# A helical minibinder against probable S-methyl-5'-thioinosine phosphorylase

The starting design is a helical minibinder of 65 residues. The model finds no settled way for it to sit on its target, a probable S-methyl-5'-thioinosine phosphorylase.

Target sequence: MTVYAIIGGTGLTQLEGLNIRQSLPMNTPYGAPSGEIQIGDYAGREVMFLARHGHPHRLPPHQVNYRANIWALKQAGAEAILAVNAVGGIHPAMGTGHFCVPHDLVDYTSGRQHTFFADDLEEVTHIDFSYPYSEALRVRLVAALAAEGCAFSDRGVYACTQGPRLETVAEIIRLERDGCDIVGMTGMPEAALARELELEYACLALVVNPAAGKSTAVITMAEIEQALRDGMGKVKATLARVLSAS

Starting binder: MALFELIRAPIEASNAIFEASEGDPKSSIFKEGMRELDIIQRRAQETGDKEEAIRLAEKLKEKYR

Every structure and every change in binding described here comes from prediction, not measurement. Each trial makes one or more replacements in the incumbent, the best design so far, and is judged against it.

## Trial 1: F4Y and L37F

With F4Y in helix 1 and L37F in helix 2, the design is less likely to bind, by the model. One replacement adds a hydroxyl to a ring, and the other exchanges an aliphatic side chain for a larger aromatic one. Neither design has a reliable placement, so contacts cannot explain the decline. Both replacements are dropped.

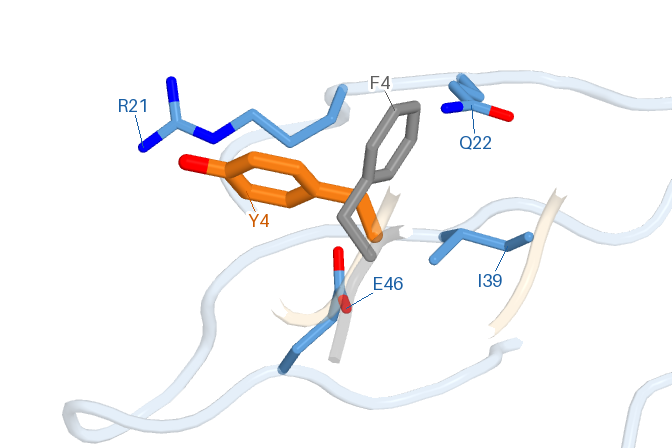
F4Y with target Arg21, Gln22, Ile39 and Glu46; close-ups show the old side chain in gray, the new one in orange and target residues in blue. In every panel, a dashed line is a polar contact in that particular model; the description keeps to bonds found in a majority of the models.

## Trial 2: E12D and L37I

Pairing E12D in helix 1 with L37I in helix 2 gives a variant predicted to bind more weakly. Both replacements are conservative: an acidic side chain shortens, and a hydrocarbon branch moves nearer the backbone. The binder's position remains uncertain, leaving the cause open, and the starting design stays the incumbent.

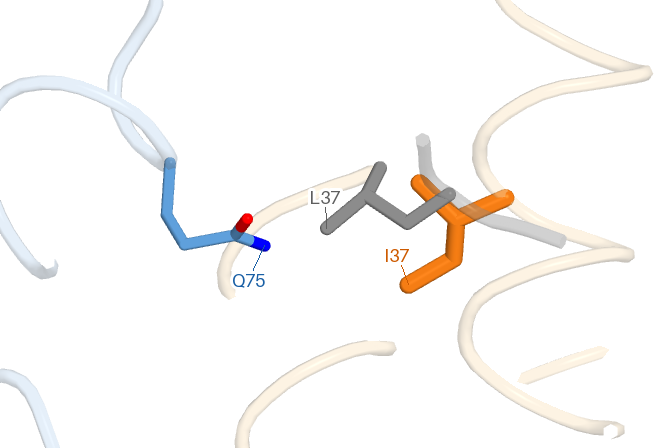
L37I with target Gln75.

## Trial 3: Q41K

Q41K, in helix 2, leaves the design about as likely to bind, by the model. Trading a neutral amide for a flexible, positively charged side chain does not settle the binder on the target. Glutamine is retained.

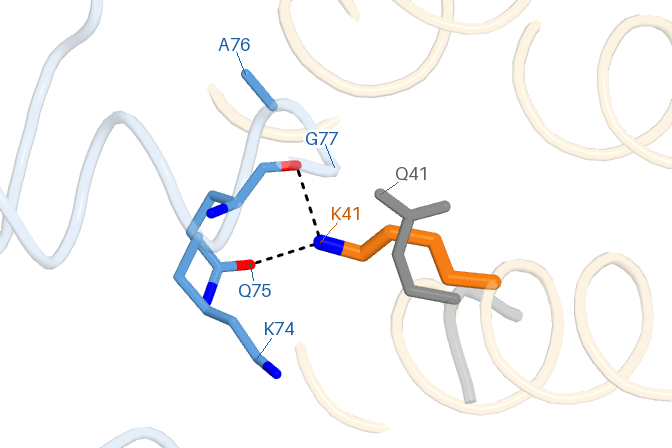
Q41K with target Lys74, Gln75, Ala76 and Gly77.

## Trial 4: K50Y

K50Y, in helix 3, makes the design far more likely to bind, by the model. The binder now takes a definite position, in which its Tyr50 forms a hydrogen bond to the backbone of target Met1. Tyrosine holds its polar tip on a rigid ring, which may suit this spot better than the mobile charge of lysine, although one bond hardly accounts for the whole change. The variant becomes the incumbent.

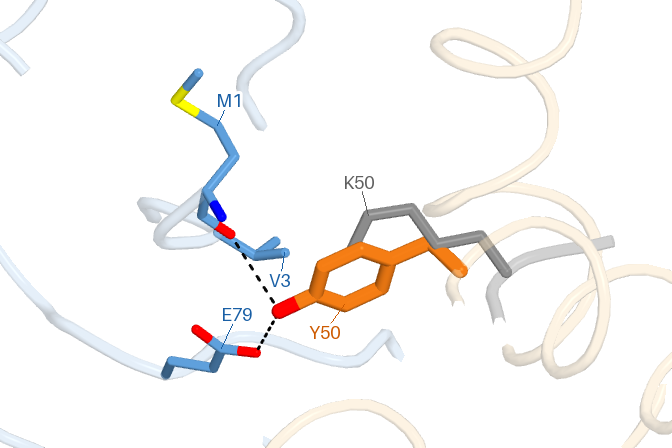
K50Y with target Met1, Val3 and Glu79.

## Trial 5: F18G

With F18G in helix 1, the design is predicted to bind far more weakly. In the incumbent, binder Phe18 lies against Asn27 and Thr28 in a target loop; with glycine, the binder has no dependable placement. Glycine removes the entire side chain and also tends to loosen helices, and either effect could be responsible. Phenylalanine stays.

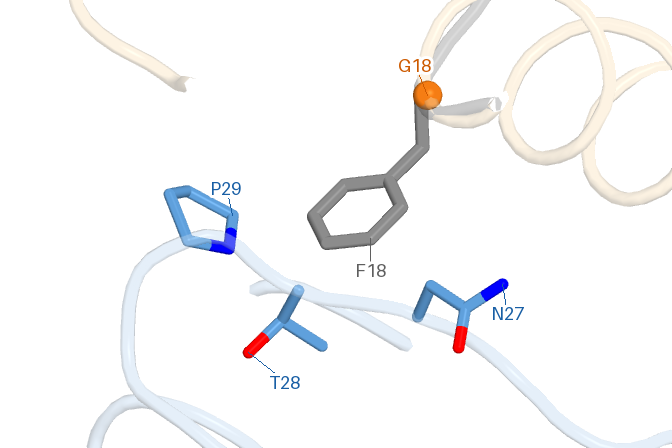
The F18G variant laid onto the incumbent's pose, with target Asn27, Thr28 and Pro29.

## Trial 6: P25L and L37I

P25L in a binder loop, together with L37I in helix 2, leaves the design far less likely to bind, by the model. Beforehand, binder Pro25 rests on target Pro29 and binder Leu37 only grazes target Gln75. Afterwards, the arrangement of the complex is uncertain. Proline may hold the loop in a useful shape, but L37I also appears in the weaker variant of trial 2, so the blame cannot be assigned. Neither replacement is kept.

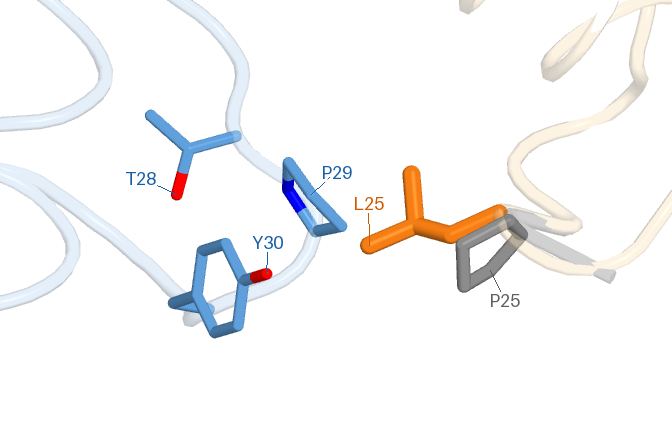
P25L, with the variant overlaid on the incumbent's pose, beside target Thr28, Pro29 and Tyr30.

## Trial 7: Q41H

The helix 2 replacement Q41H yields a design predicted to bind far more tightly. Like glutamine before it, binder His41 forms a hydrogen bond to the backbone of target Gln75, but it also lies against target Gly77. Glycine leaves the main chain exposed, and a flat imidazole ring plausibly covers that surface while preserving the polar contact. The new incumbent carries K50Y and Q41H.

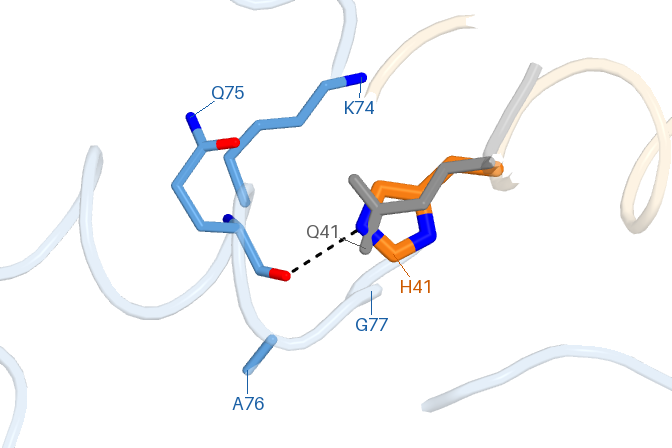
Q41H with target Lys74, Gln75, Ala76 and Gly77.

## Trial 8: F4M and I11T

F4M and I11T, both in helix 1, give a variant predicted to bind far more weakly. Binder Met4 keeps phenylalanine's contacts with target Arg21 and Glu46, reaches target Ile39, and makes a hydrogen bond from its own backbone to target Glu46. Binder Ile11 sits among target Leu24, Met26, Ile37 and Ala76, whereas threonine retains only the first two.

Elsewhere, binder Arg8 and Ser14 gain contact with target Gln22 and Met26 respectively, while binder Ile7 and Pro10 part from target Val47 and Ala76. A smaller, polar side chain in a hydrophobic patch is the likeliest cause of the decline, but I11T is not tested alone. The incumbent stands.

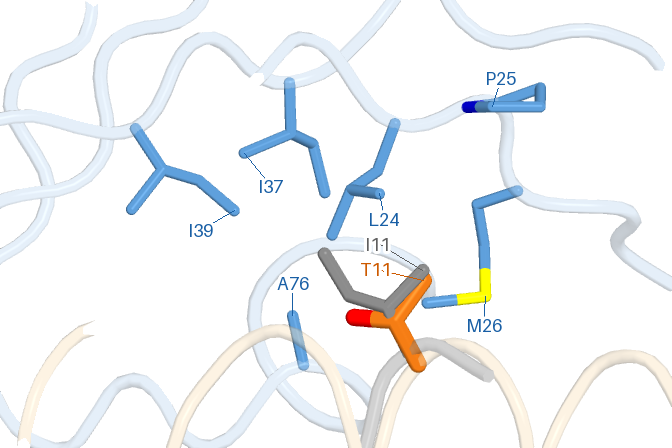
I11T with target Leu24, Pro25, Met26, Ile37, Ile39 and Ala76.

## Trial 9: F18I and H41Y

Combining F18I in helix 1 with H41Y in helix 2 makes the design far less likely to bind, by the model. The incumbent sets its Phe18 on target Asn27 and Thr28, and its His41 on target Gln75 and Gly77; the variant cannot be placed reliably. Isoleucine lacks a flat face, and tyrosine may be too long to reproduce histidine's hydrogen bond. Either or both could matter, and both are discarded.

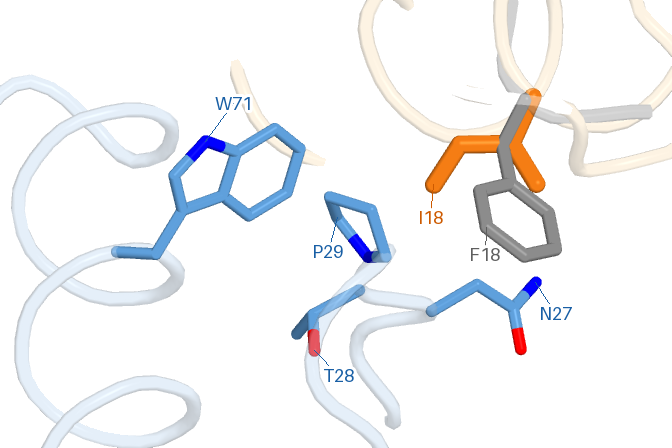
F18I, with the variant superimposed on the incumbent's pose, beside target Asn27, Thr28, Pro29 and Trp71.

## Trial 10: H41T

With H41T alone, the design is predicted to bind far more weakly. The complex loses its defined arrangement once binder His41 no longer engages target Gln75 and Gly77. Threonine can form hydrogen bonds, but it is probably too short to reach the backbone that glutamine and histidine both reach, and its branching suits a helix poorly. Histidine remains.

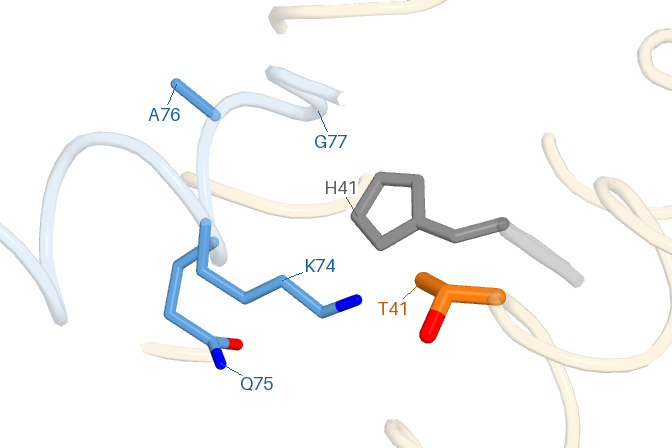
H41T with target Lys74, Gln75, Ala76 and Gly77.

## Trial 11: F18Y

F18Y, in helix 1, leaves predicted binding essentially unchanged. Binder Tyr18 covers target Asn27 and Thr28 as phenylalanine does, which suggests that the ring matters and the hydroxyl is merely tolerated. Binder Tyr50 gains contact with target Val3 and a hydrogen bond to target Glu79, without evident benefit. The replacement is not adopted.

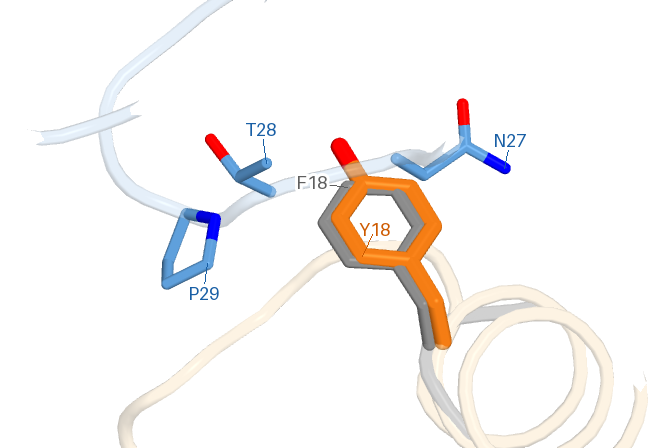
F18Y with target Asn27, Thr28 and Pro29.

## Trial 12: F4I

After F4I in helix 1, the design is about as likely to bind as the incumbent, by the model. Binder Phe4 presses against target Arg21 and Glu46, which the smaller isoleucine only brushes. Meanwhile binder Arg8 meets target Gln22, and binder Tyr50 again picks up target Val3 and Glu79. These gains may offset the looser fit, or the ring may contribute little. The incumbent is unchanged.

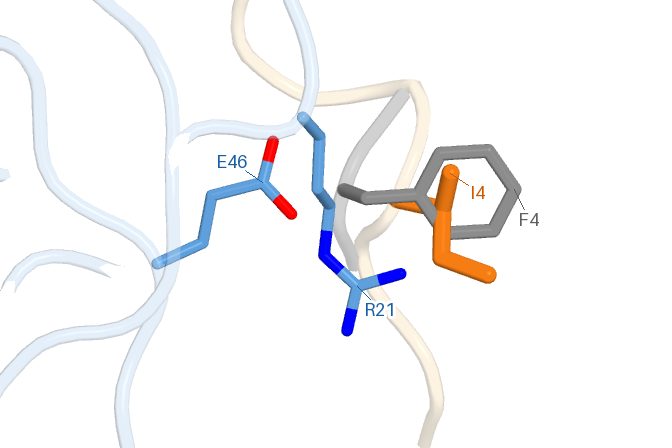
F4I with target Arg21 and Glu46.

## Trial 13: F4I and P10A

When F4I is joined by P10A, also in helix 1, the design is predicted to bind more tightly. Binder Ile4 now fits against target Ile39 and Gly40 as well as Arg21 and Glu46, and binder Ala10 keeps proline's contact with target Ala76. The backbone of binder Met1 gains a hydrogen bond to target Glu46, binder Leu3 shifts from target Met1 to Val3, and binder Arg8 meets target Gln22. Binder Ile7 leaves target Val47, and binder Tyr50 loses its bond to target Met1.

Since F4I alone is neutral, the gain appears to need P10A, by itself or in combination. Proline interrupts a helix's backbone hydrogen bonding, so alanine may let helix 1 lie more evenly along the target's strands. Both replacements pass into the incumbent.

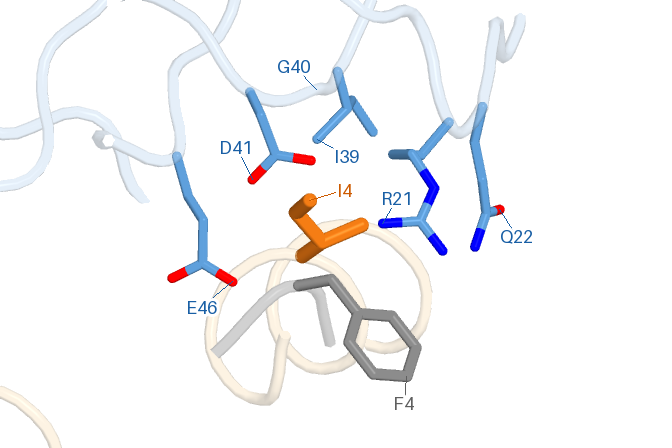
F4I with target Arg21, Gln22, Ile39, Gly40, Asp41 and Glu46.

## Trial 14: E5N

E5N, in helix 1, makes no appreciable difference to predicted binding. Binder Glu5 only skims target Gln22, and asparagine has no persistent partner on the target. The charge at this peripheral position seems to count for little, and glutamate stays.

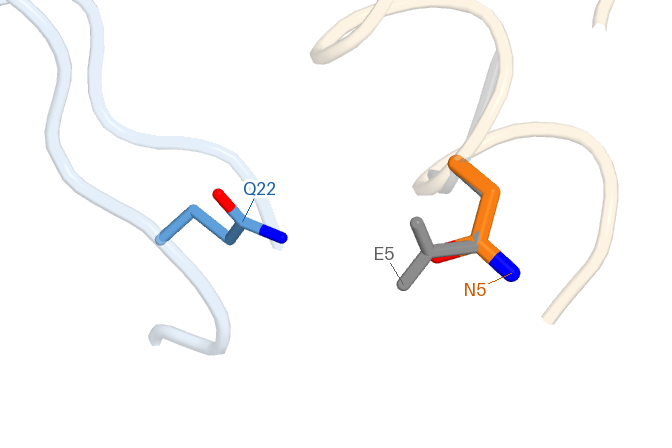
E5N with target Gln22.

## Trial 15: A2M

With A2M at the start of helix 1, the design is predicted to bind about as tightly as before. Alanine and methionine both make only glancing contact with target Glu46, so the longer side chain apparently finds nothing to fill. It is not carried forward.

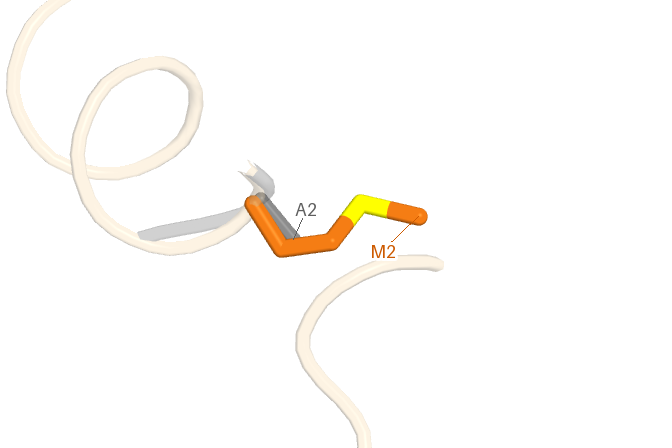
A2M, with no target residue close enough to be drawn.

## Trial 16: F18Y and Q45R

F18Y in helix 1 and Q45R in helix 2 leave the design about equally likely to bind, by the model. In this incumbent, binder Phe18 touches target Asn27, Thr28 and Pro29; tyrosine keeps the first two. Binder Arg45 preserves glutamine's contact with target Glu79 and adds a salt bridge to it, while binder Lys26 loses touch with target Asp120. Gains and losses may cancel, or each may be small. Neither replacement is retained.

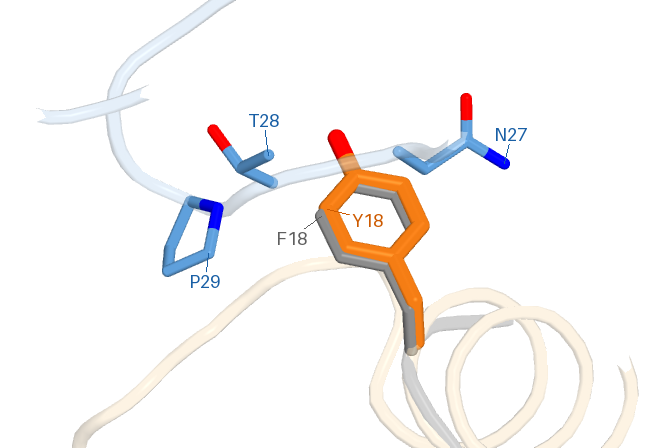
F18Y beside target Asn27, Thr28 and Pro29.

## Trial 17: K26R

The loop replacement K26R leaves predicted binding much the same. Binder Lys26 rests against target Asp120, and arginine adds a salt bridge to that contact. Surface ion pairs often yield little because both partners must give up bound water, which may apply here. The incumbent keeps lysine.

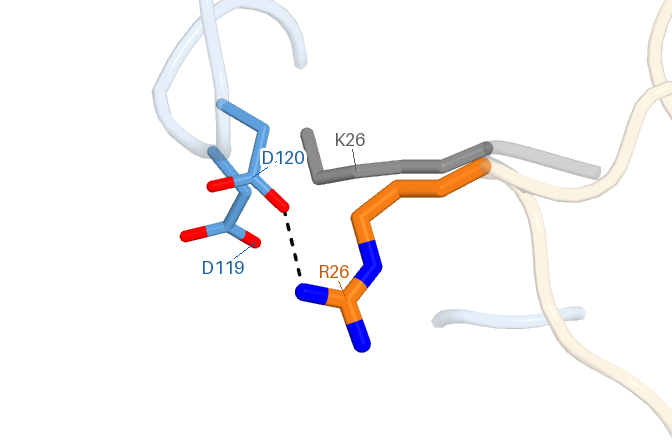
K26R with target Asp119 and Asp120.

## Trial 18: L3Y

L3Y, in helix 1, produces a design predicted to bind far more weakly. Tyrosine touches target Val3 and Glu46 just as leucine does. Target Glu46 even gains packing from binder Met1 and a hydrogen bond from the backbone of binder Ile4, so the contacts do not explain the loss. The larger, polar-tipped ring may simply fit badly. Leucine stays.

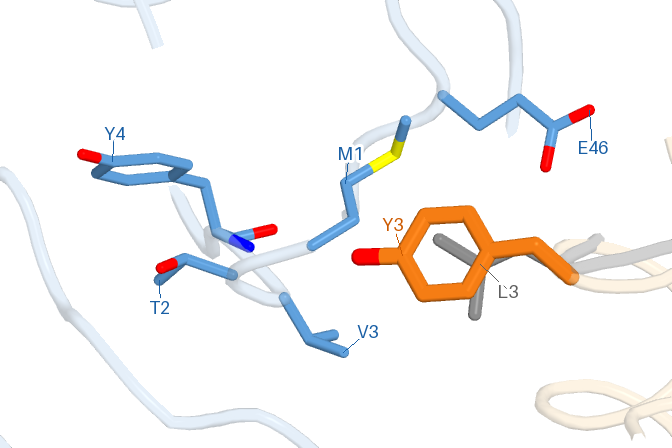
L3Y with target Met1, Thr2, Val3, Tyr4 and Glu46.

## The final design

The best design overall is the incumbent from trial 13, carrying F4I, P10A, Q41H and K50Y. By the model, it is far more likely to bind than the starting design, and its interface is predicted with confidence.

Final binder: MALIELIRAAIEASNAIFEASEGDPKSSIFKEGMRELDIIHRRAQETGDYEEAIRLAEKLKEKYR

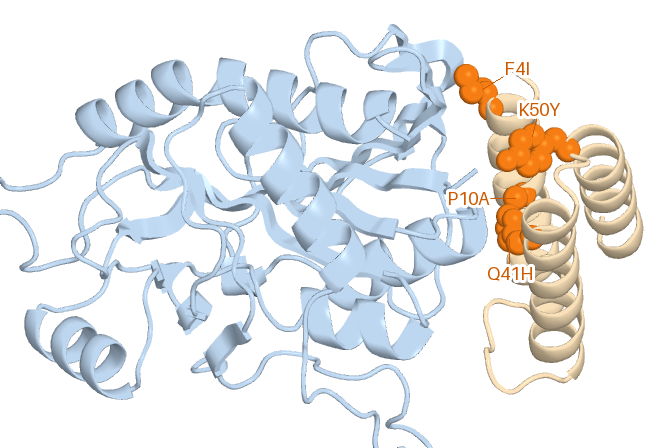
The whole final complex, with the target in pale blue, the binder in pale orange and the side chains that differ from the start as orange spheres.

## What this target wants from a binder

Along binder helix 1, the predictions favor a hydrophobic face. Binder Leu3, Ile4 and Ile7 lie on the target's strands, and binder Ile11 occupies the patch formed by target Leu24, Met26, Ile37 and Ala76. Alanine is preferred to proline at binder position 10, at least alongside Ile4. Binder position 18 appears to need an aromatic ring, phenylalanine or tyrosine, against target Asn27 and Thr28.

On helix 2, the predictions favor histidine at position 41, where it both bonds to the backbone of target Gln75 and covers target Gly77. Tyrosine is favored over lysine at binder position 50: it first gives the complex a defined arrangement, although its hydrogen bond is absent from the final interface.

Added salt bridges from binder positions 26 and 45 bring no clear predicted gain, nor do the replacements tried at positions 2 and 5. The predictions argue against glycine at binder position 18, threonine at 41 and tyrosine at 3. Less certainly, because each is tested only within a pair, they also discourage I11T, F18I, P25L, L37I and H41Y.